# Redesigning a nanobody against a bacterial epimerase domain protein

The target is a bacterial UDP-N-acetylglucosamine 2-epimerase domain-containing protein.

Target sequence: MKRQAILIFSHELTGEQKKELKDKWGVNRIVPMPEDILETWGNVPPEIPSLKGFVRPVLEWLVKVAFPDDVVLVQGDFGATFIVVNFSLKLGLVPVYSTTKRDVTEEAYPGGEVRQNRIFKHQMFRRYEE

Starting nanobody, numbered sequentially along the chain: QVQLVESGGGLVQAGGSLRLSCAASGRTSDIVTMGWFRQAPGKEREFVAVVYVAQGTTDYAHSVKGRFTISRDNAKNTVYLQMNSLKPEDTAVYYCAVEVLSDDVDLEPYWGQGTQVTVSS

A model of the two together, with the target as the first chain:
Amino acid sequence: MKRQAILIFSHELTGEQKKELKDKWGVNRIVPMPEDILETWGNVPPEIPSLKGFVRPVLEWLVKVAFPDDVVLVQGDFGATFIVVNFSLKLGLVPVYSTTKRDVTEEAYPGGEVRQNRIFKHQMFRRYEE
Amino acid sequence: QVQLVESGGGLVQAGGSLRLSCAASGRTSDIVTMGWFRQAPGKEREFVAVVYVAQGTTDYAHSVKGRFTISRDNAKNTVYLQMNSLKPEDTAVYYCAVEVLSDDVDLEPYWGQGTQVTVSS
């Protein structure tokens, strides 16, 4: 079976992230969330005390598309992430998240001014550990 | 919530074949995996084979790979284990098992009562 990276992640992957998935994780296919699942994942209500019913459609979708040993990138609401990561492990998947490092770049402006910009850059995908 | 009925066990000579069947009934729409385990006298229950329902992907214990084939009939919610080239060490009670996506968003196992397979020398 070809290894997939299933995205439970609200942002687009960067070129660096795609390269790492291919080179380091052996991934040859990216599976993004369909629109309805993305809307659910991106809009976790802060007012409800339990997320299990709310995230169930995400888990049902995951069951339908995932193969054993697939990589699952899971980032979002802390509580929803915890549920999806635990379920992914039980399903025999490899849940990961992107680590970042603050980077400082300098940009020269017309007139000779130099300004510092601080951004967060992807460093690696790290497994959620049991 | 899910009930499993195994059939097809029995006595067979070494080198022979048997086909086990397991029919699932009840709340079957959330079945994620269907598979087989076995337990020989005095030993721990061990994995034999599994099929992932949505994708049709199969996996096997090393000891049965190439001899056993798991398959599924979607219309009947039935899983089969074709056992070829049987050996005395395959003698065991064979259990059907399924994992179901529960209301509590967990994978819950359900087990059949088992069917005896005896392979004589």

All structures and outcomes here are computed rather than measured, so real binding may differ.

1. When L101Q and V105I are introduced into the starting nanobody, predicted binding declines sharply. Both positions lie in CDR3, where L101 rests against the target's R56, E60 and F87, and V105 against its K52, R56 and L59. The variant has no reliable pose, so its contacts are unknown. Polar glutamine may be a poor substitute for leucine beside an aromatic ring, though isoleucine's extra bulk could also matter.

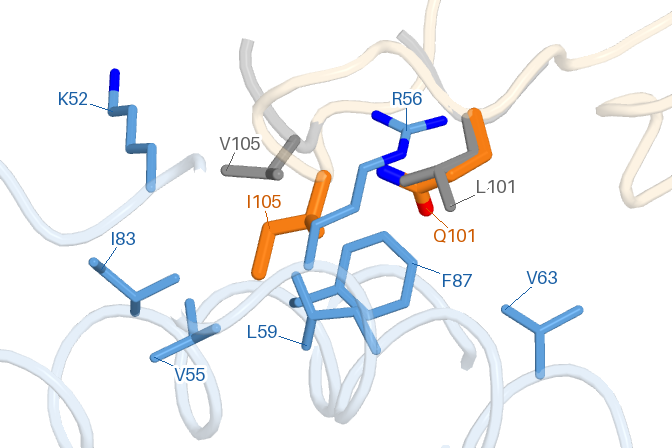
L101Q and V105I laid onto the parent pose near target R56, L59 and F87, with old side chains gray, new ones orange and target residues blue. The close-ups each come from a single predicted structure, whose polar contacts are dashed; the text counts only contacts that most of the models share.

2. It seems that A54Y and D106E, when placed in the parent sequence (still the starting nanobody), are very unfavorable to predicted binding. A54 in CDR2 sits against target K64, and D106 in CDR3 forms a salt bridge with target K90. No dependable complex emerges. Tyrosine may need more room than is available, while glutamate keeps the charge but could overshoot the lysine.

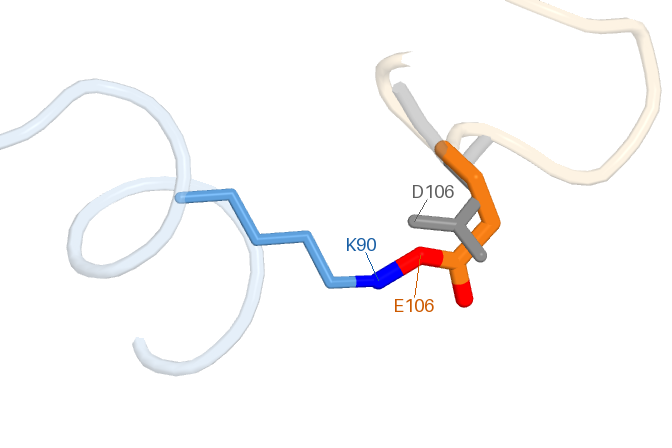
D106E beside target K90.

3. L101D, V105K and L107W on the target: probable severe impairment. The parent's L107, in CDR3, lies against target F87, K90 and L91. The variant cannot be placed with confidence, and each substitution is a suspect. Aspartate would bring negative charge toward target E60, lysine would bring positive charge toward target K52 and R56, and tryptophan is much larger than leucine.

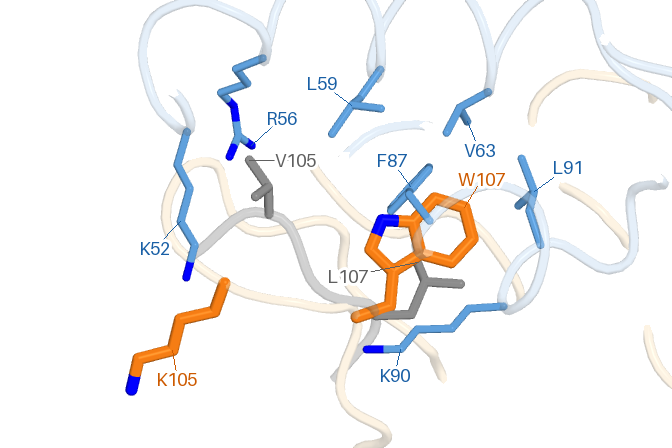
V105K and L107W laid onto the parent pose near target K52, R56, F87, K90 and L91.

4. Versus the parent sequence, the D103E and D104W variant is probably a far weaker binder. These CDR3 aspartates only graze the target, D103 at R56 and D104 at K52, so their contacts do little to explain why the pose becomes uncertain. They may help shape the loop or complement the nearby positive charge.

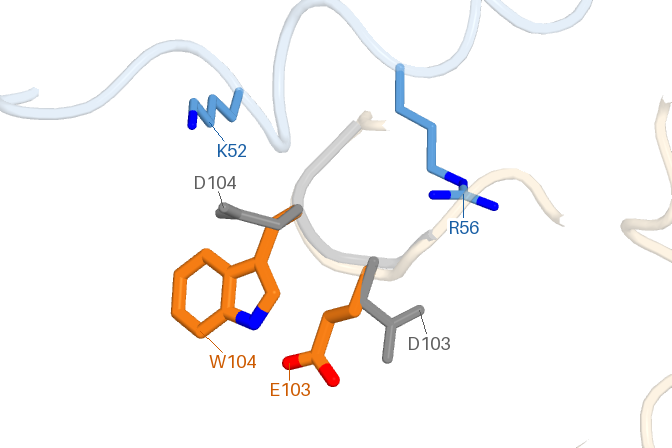
D103E and D104W near target K52 and R56.

5. L101Y with S102G is predicted to weaken binding greatly. In the parent, both CDR3 residues hydrogen bond to target R56 through their backbones. The new residues could in principle do the same, yet no convincing pose is found. Tyrosine may crowd the space by target F87, or glycine may loosen the loop.

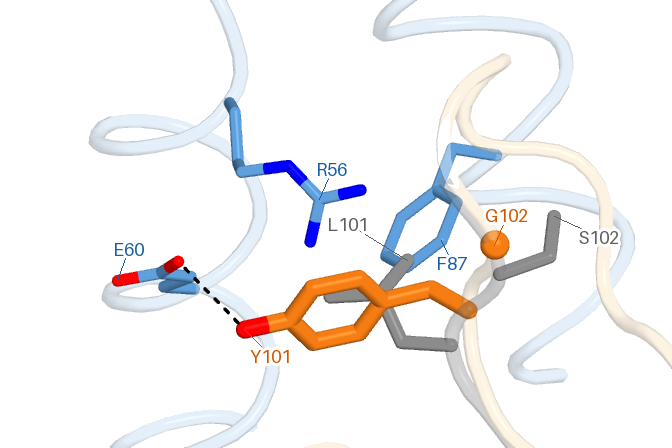
L101Y and S102G near target R56, E60 and F87.

6. When D30N and Q55F are introduced into the parent sequence, predicted binding falls steeply. D30 in CDR1 forms a salt bridge with target R56, although it also sits near the like-charged target E60. Q55 in CDR2 hydrogen bonds to the backbone of target K64 and leans on target F67. Asparagine gives up the charge and phenylalanine the hydrogen bonding, and either loss could account for the lack of a settled pose.

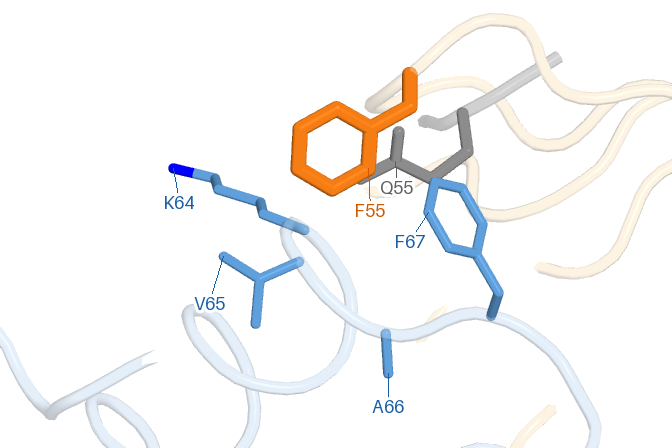
Q55F beside target K64, A66 and F67.

7. It seems that L101E and S102R, when placed in the parent sequence, are strongly unfavorable to modelled binding. No trustworthy arrangement results. In the parent pose, glutamate would approach target E60 and arginine would approach target R56, so both risk repulsion. The nonpolar contact between leucine and target F87 is sacrificed as well.

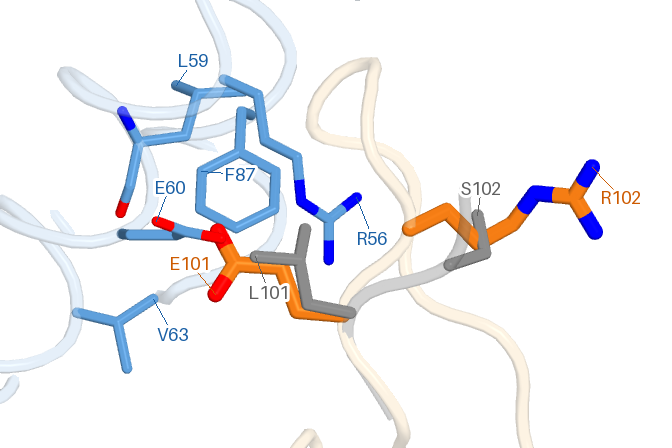
L101E and S102R laid onto the parent pose near target R56, E60 and F87.

8. D103S and D106Y on the target: probable major impairment. The binder's position again becomes uncertain. D103 only brushes target R56, whereas D106 pairs with target K90, a salt bridge that tyrosine cannot make. That loss is the more obvious explanation, but removing the charge at 103 may contribute.

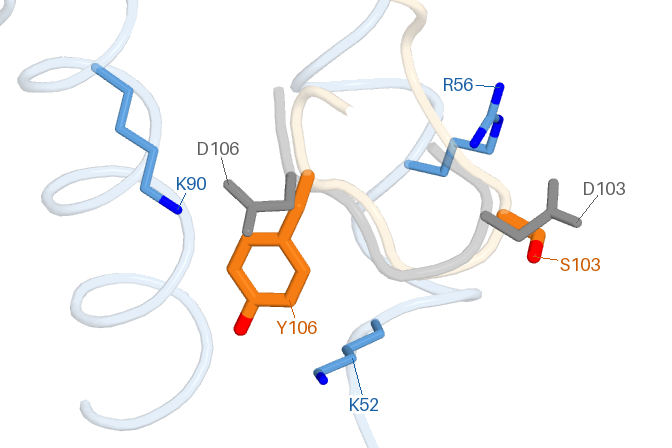
D103S and D106Y near target K52, R56 and K90.

9. Versus the parent sequence, the Y52W and L107A variant is probably the stronger binder. In CDR2, Y52 touches only target P68, while W52 spreads across target A66, F67, P68, L91 and L93. A107 gives up leucine's packing and makes a backbone hydrogen bond to target K90. The pose shifts: binder Q55 adds hydrogen bonds to the backbone of target V63 and A66, binder T57 meets target F67, and binder L101 and S102 lose their bonds to target R56. Tryptophan's broad cover of a hydrophobic patch is the likeliest source of the gain, although it is not tested alone. Both substitutions enter the parent sequence.

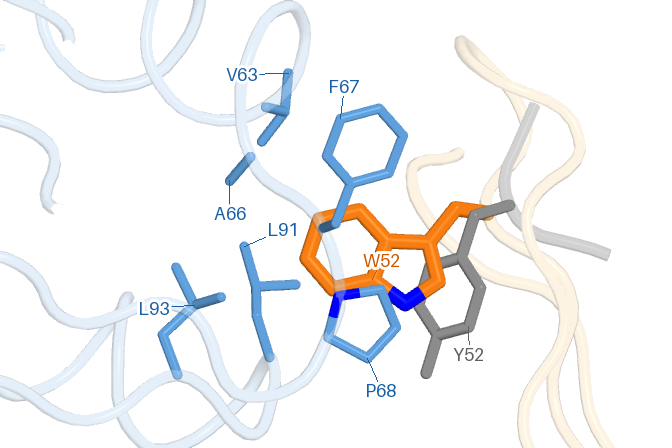
Y52W among target A66, F67, P68, L91 and L93.

10. L101I with S102A is expected to weaken binding drastically. In the new parent, L101 nestles against target R56, L59, E60 and F87, while S102 just skims target L59 and F87. Even these mild changes leave no reliable pose. Position 101 may need leucine's particular shape, since isoleucine branches closer to the backbone, but losing the serine hydroxyl could also matter.

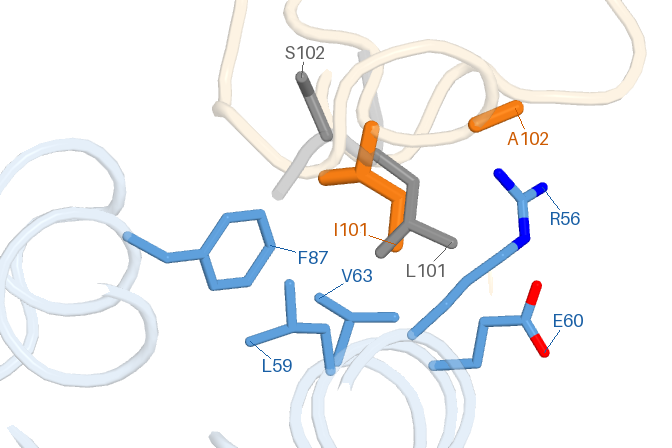
L101I and S102A near target R56, L59, E60 and F87.

11. When S29D, Q55P and D103P are introduced into the parent sequence, predicted binding declines heavily. S29 in CDR1 has no consistent target contact, but Q55 hydrogen bonds to the backbone of target V63, K64 and A66, and D103 now bonds to that of target G53. No credible complex is found. Proline cannot replace those side-chain bonds and may also distort both loops.

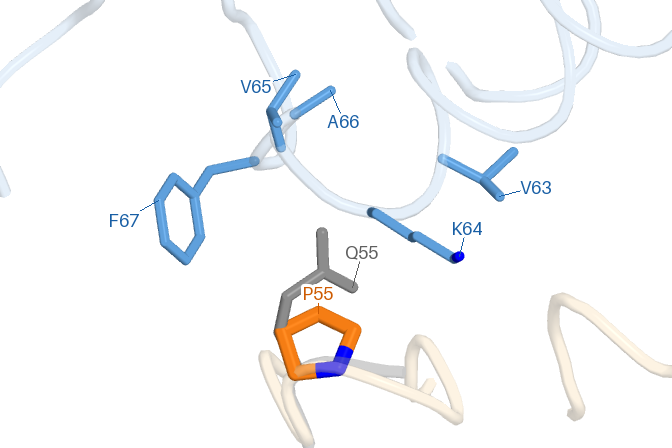
Q55P laid onto the parent pose near target V63, K64, A66 and F67.

12. It seems that E99G and V105L, when placed in the parent sequence, are highly unfavorable to predicted binding. E99 in CDR3 only grazes target K90. V105 now sits against target F82, I83 and N86, with a backbone hydrogen bond to target K90. The variant's pose is unresolved. Leucine may be too large here, or glycine may destabilize the base of the loop.

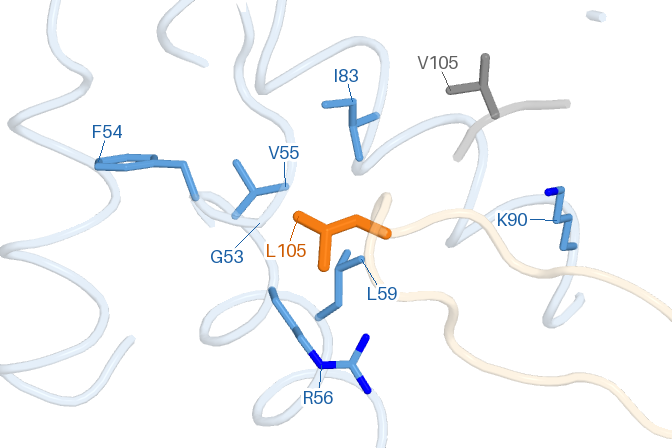
V105L laid onto the parent pose near target R56, L59, I83 and K90.

13. S102D and A107S on the target: probable impairment. D102 skims target L59 and F87 just as serine does. S107 keeps the backbone hydrogen bond to target K90 and adds another through its side chain. The contacts therefore do not explain the decline, though placing a charge and a hydroxyl near hydrophobic surface may cost more than the new bond returns.

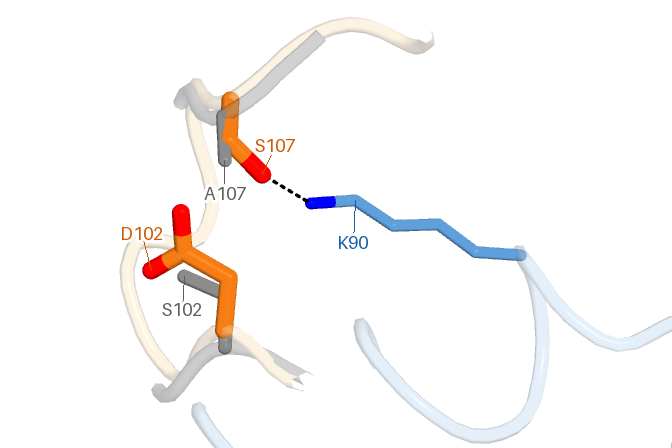
S102D and A107S, with target K90.

14. Versus the parent sequence, the Q55N and T57A variant is probably the stronger binder. The shorter N55 keeps the hydrogen bond to the backbone of target A66 but loses glutamine's other contacts. A57, also in CDR2, touches target F67 and P68 as threonine does. Nothing new appears to explain the gain, but smaller side chains may let the loop settle more comfortably. Both substitutions are carried forward.

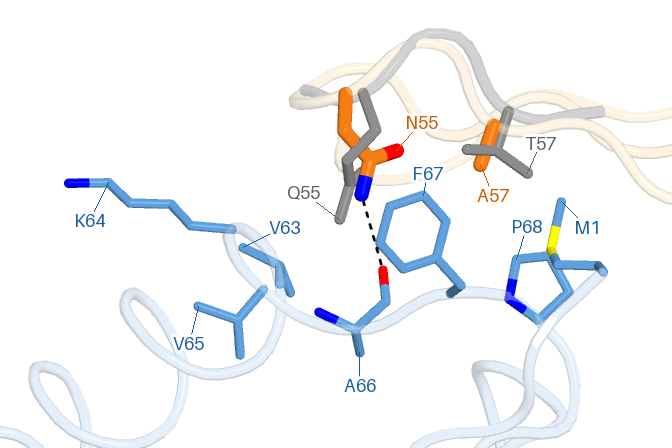
Q55N and T57A near target A66, F67 and P68.

15. V105D with A107L has little net effect on predicted binding. D105 trades valine's contacts around target I83 and K90 for a salt bridge with target R56, a hydrogen bond to the backbone of target G53 and contact with target L59. The restored L107 again covers target F87, K90 and L91. Binder L101 and S102 regain their backbone bonds to target R56, and binder D106 bonds to target N86. However, binder D103 and D104 lose their bonds to target G53 and K90, and L101 leaves target E60. Gains and losses appear to cancel, and the parent sequence stays unchanged.

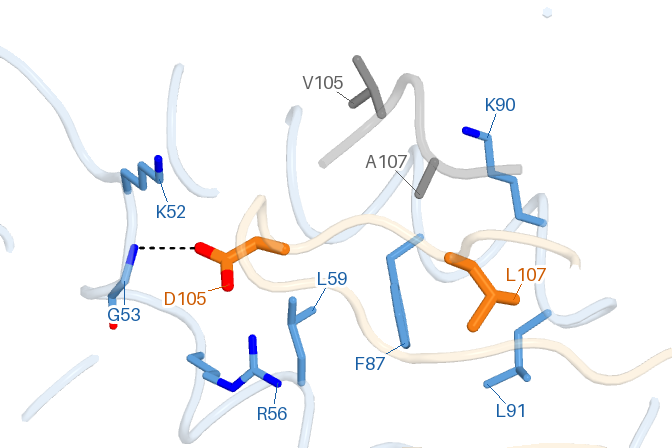
V105D and A107L near target G53, R56, F87, K90 and L91, with the old binder laid onto the new pose.

16. When D59V, V105D and A107L are introduced into the parent sequence, predicted binding improves. The pose shifts, and binder N55 now rests on target F67. D105 again pairs with target R56 and L107 covers target F87, K90 and L91, with much the same exchange of hydrogen bonds as in trial 15. The only sequence difference from that trial is D59V in CDR2, so it earns the credit in this background. Aspartate and valine both touch target P68, and a nonpolar side chain plausibly suits the proline ring better. All three substitutions are kept.

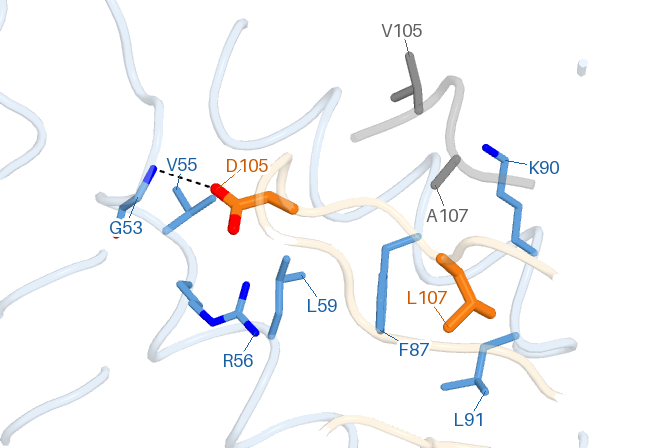
V105D and A107L near target G53, R56, L59, F87 and K90, with the old binder laid onto the new pose.

The best design comes from trial 16 and is predicted to bind far better than the starting nanobody, with a confidently modelled interface. It carries Y52W, Q55N, T57A, D59V and V105D, with position 107 back to leucine.

Final sequence: QVQLVESGGGLVQAGGSLRLSCAASGRTSDIVTMGWFRQAPGKEREFVAVVWVANGATVYAHSVKGRFTISRDNAKNTVYLQMNSLKPEDTAVYYCAVEVLSDDDDLEPYWGQGTQVTVSS

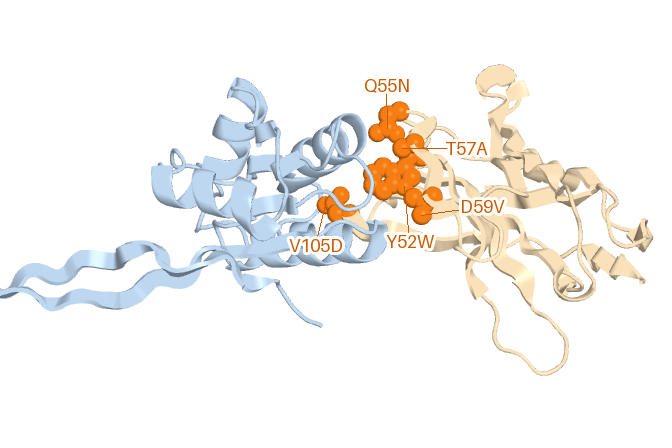
The final complex, with the target pale blue, the binder pale orange and side chains that differ from the start as orange spheres.

## What this target wants from a binder

The predictions favor hydrophobic cover from CDR2. Binder W52 spans target A66, F67, P68, L91 and L93, with the small, nonpolar A57 and V59 against target P68. A compact polar residue at binder position 55 reaches the backbone of target A66, while binder V32 and A54 rest on target V63.

Around target F87, they favor leucines at binder positions 101 and 107, although alanine is tolerated at 107. They also favor aspartates facing the target's positive charges: binder D30 and D105 at R56, and binder D106 at K90. The backbones of binder L101 and S102 give R56 further partners.

The changes to avoid are less certain, because substitutions are always tested in groups. Every variant that replaces binder L101, S102, D103 or D106 is predicted to bind worse. So are those with positive charge near target R56, larger hydrophobic residues at 105, aromatics at 54, 55 or 107, or new glycines or prolines in the binding loops.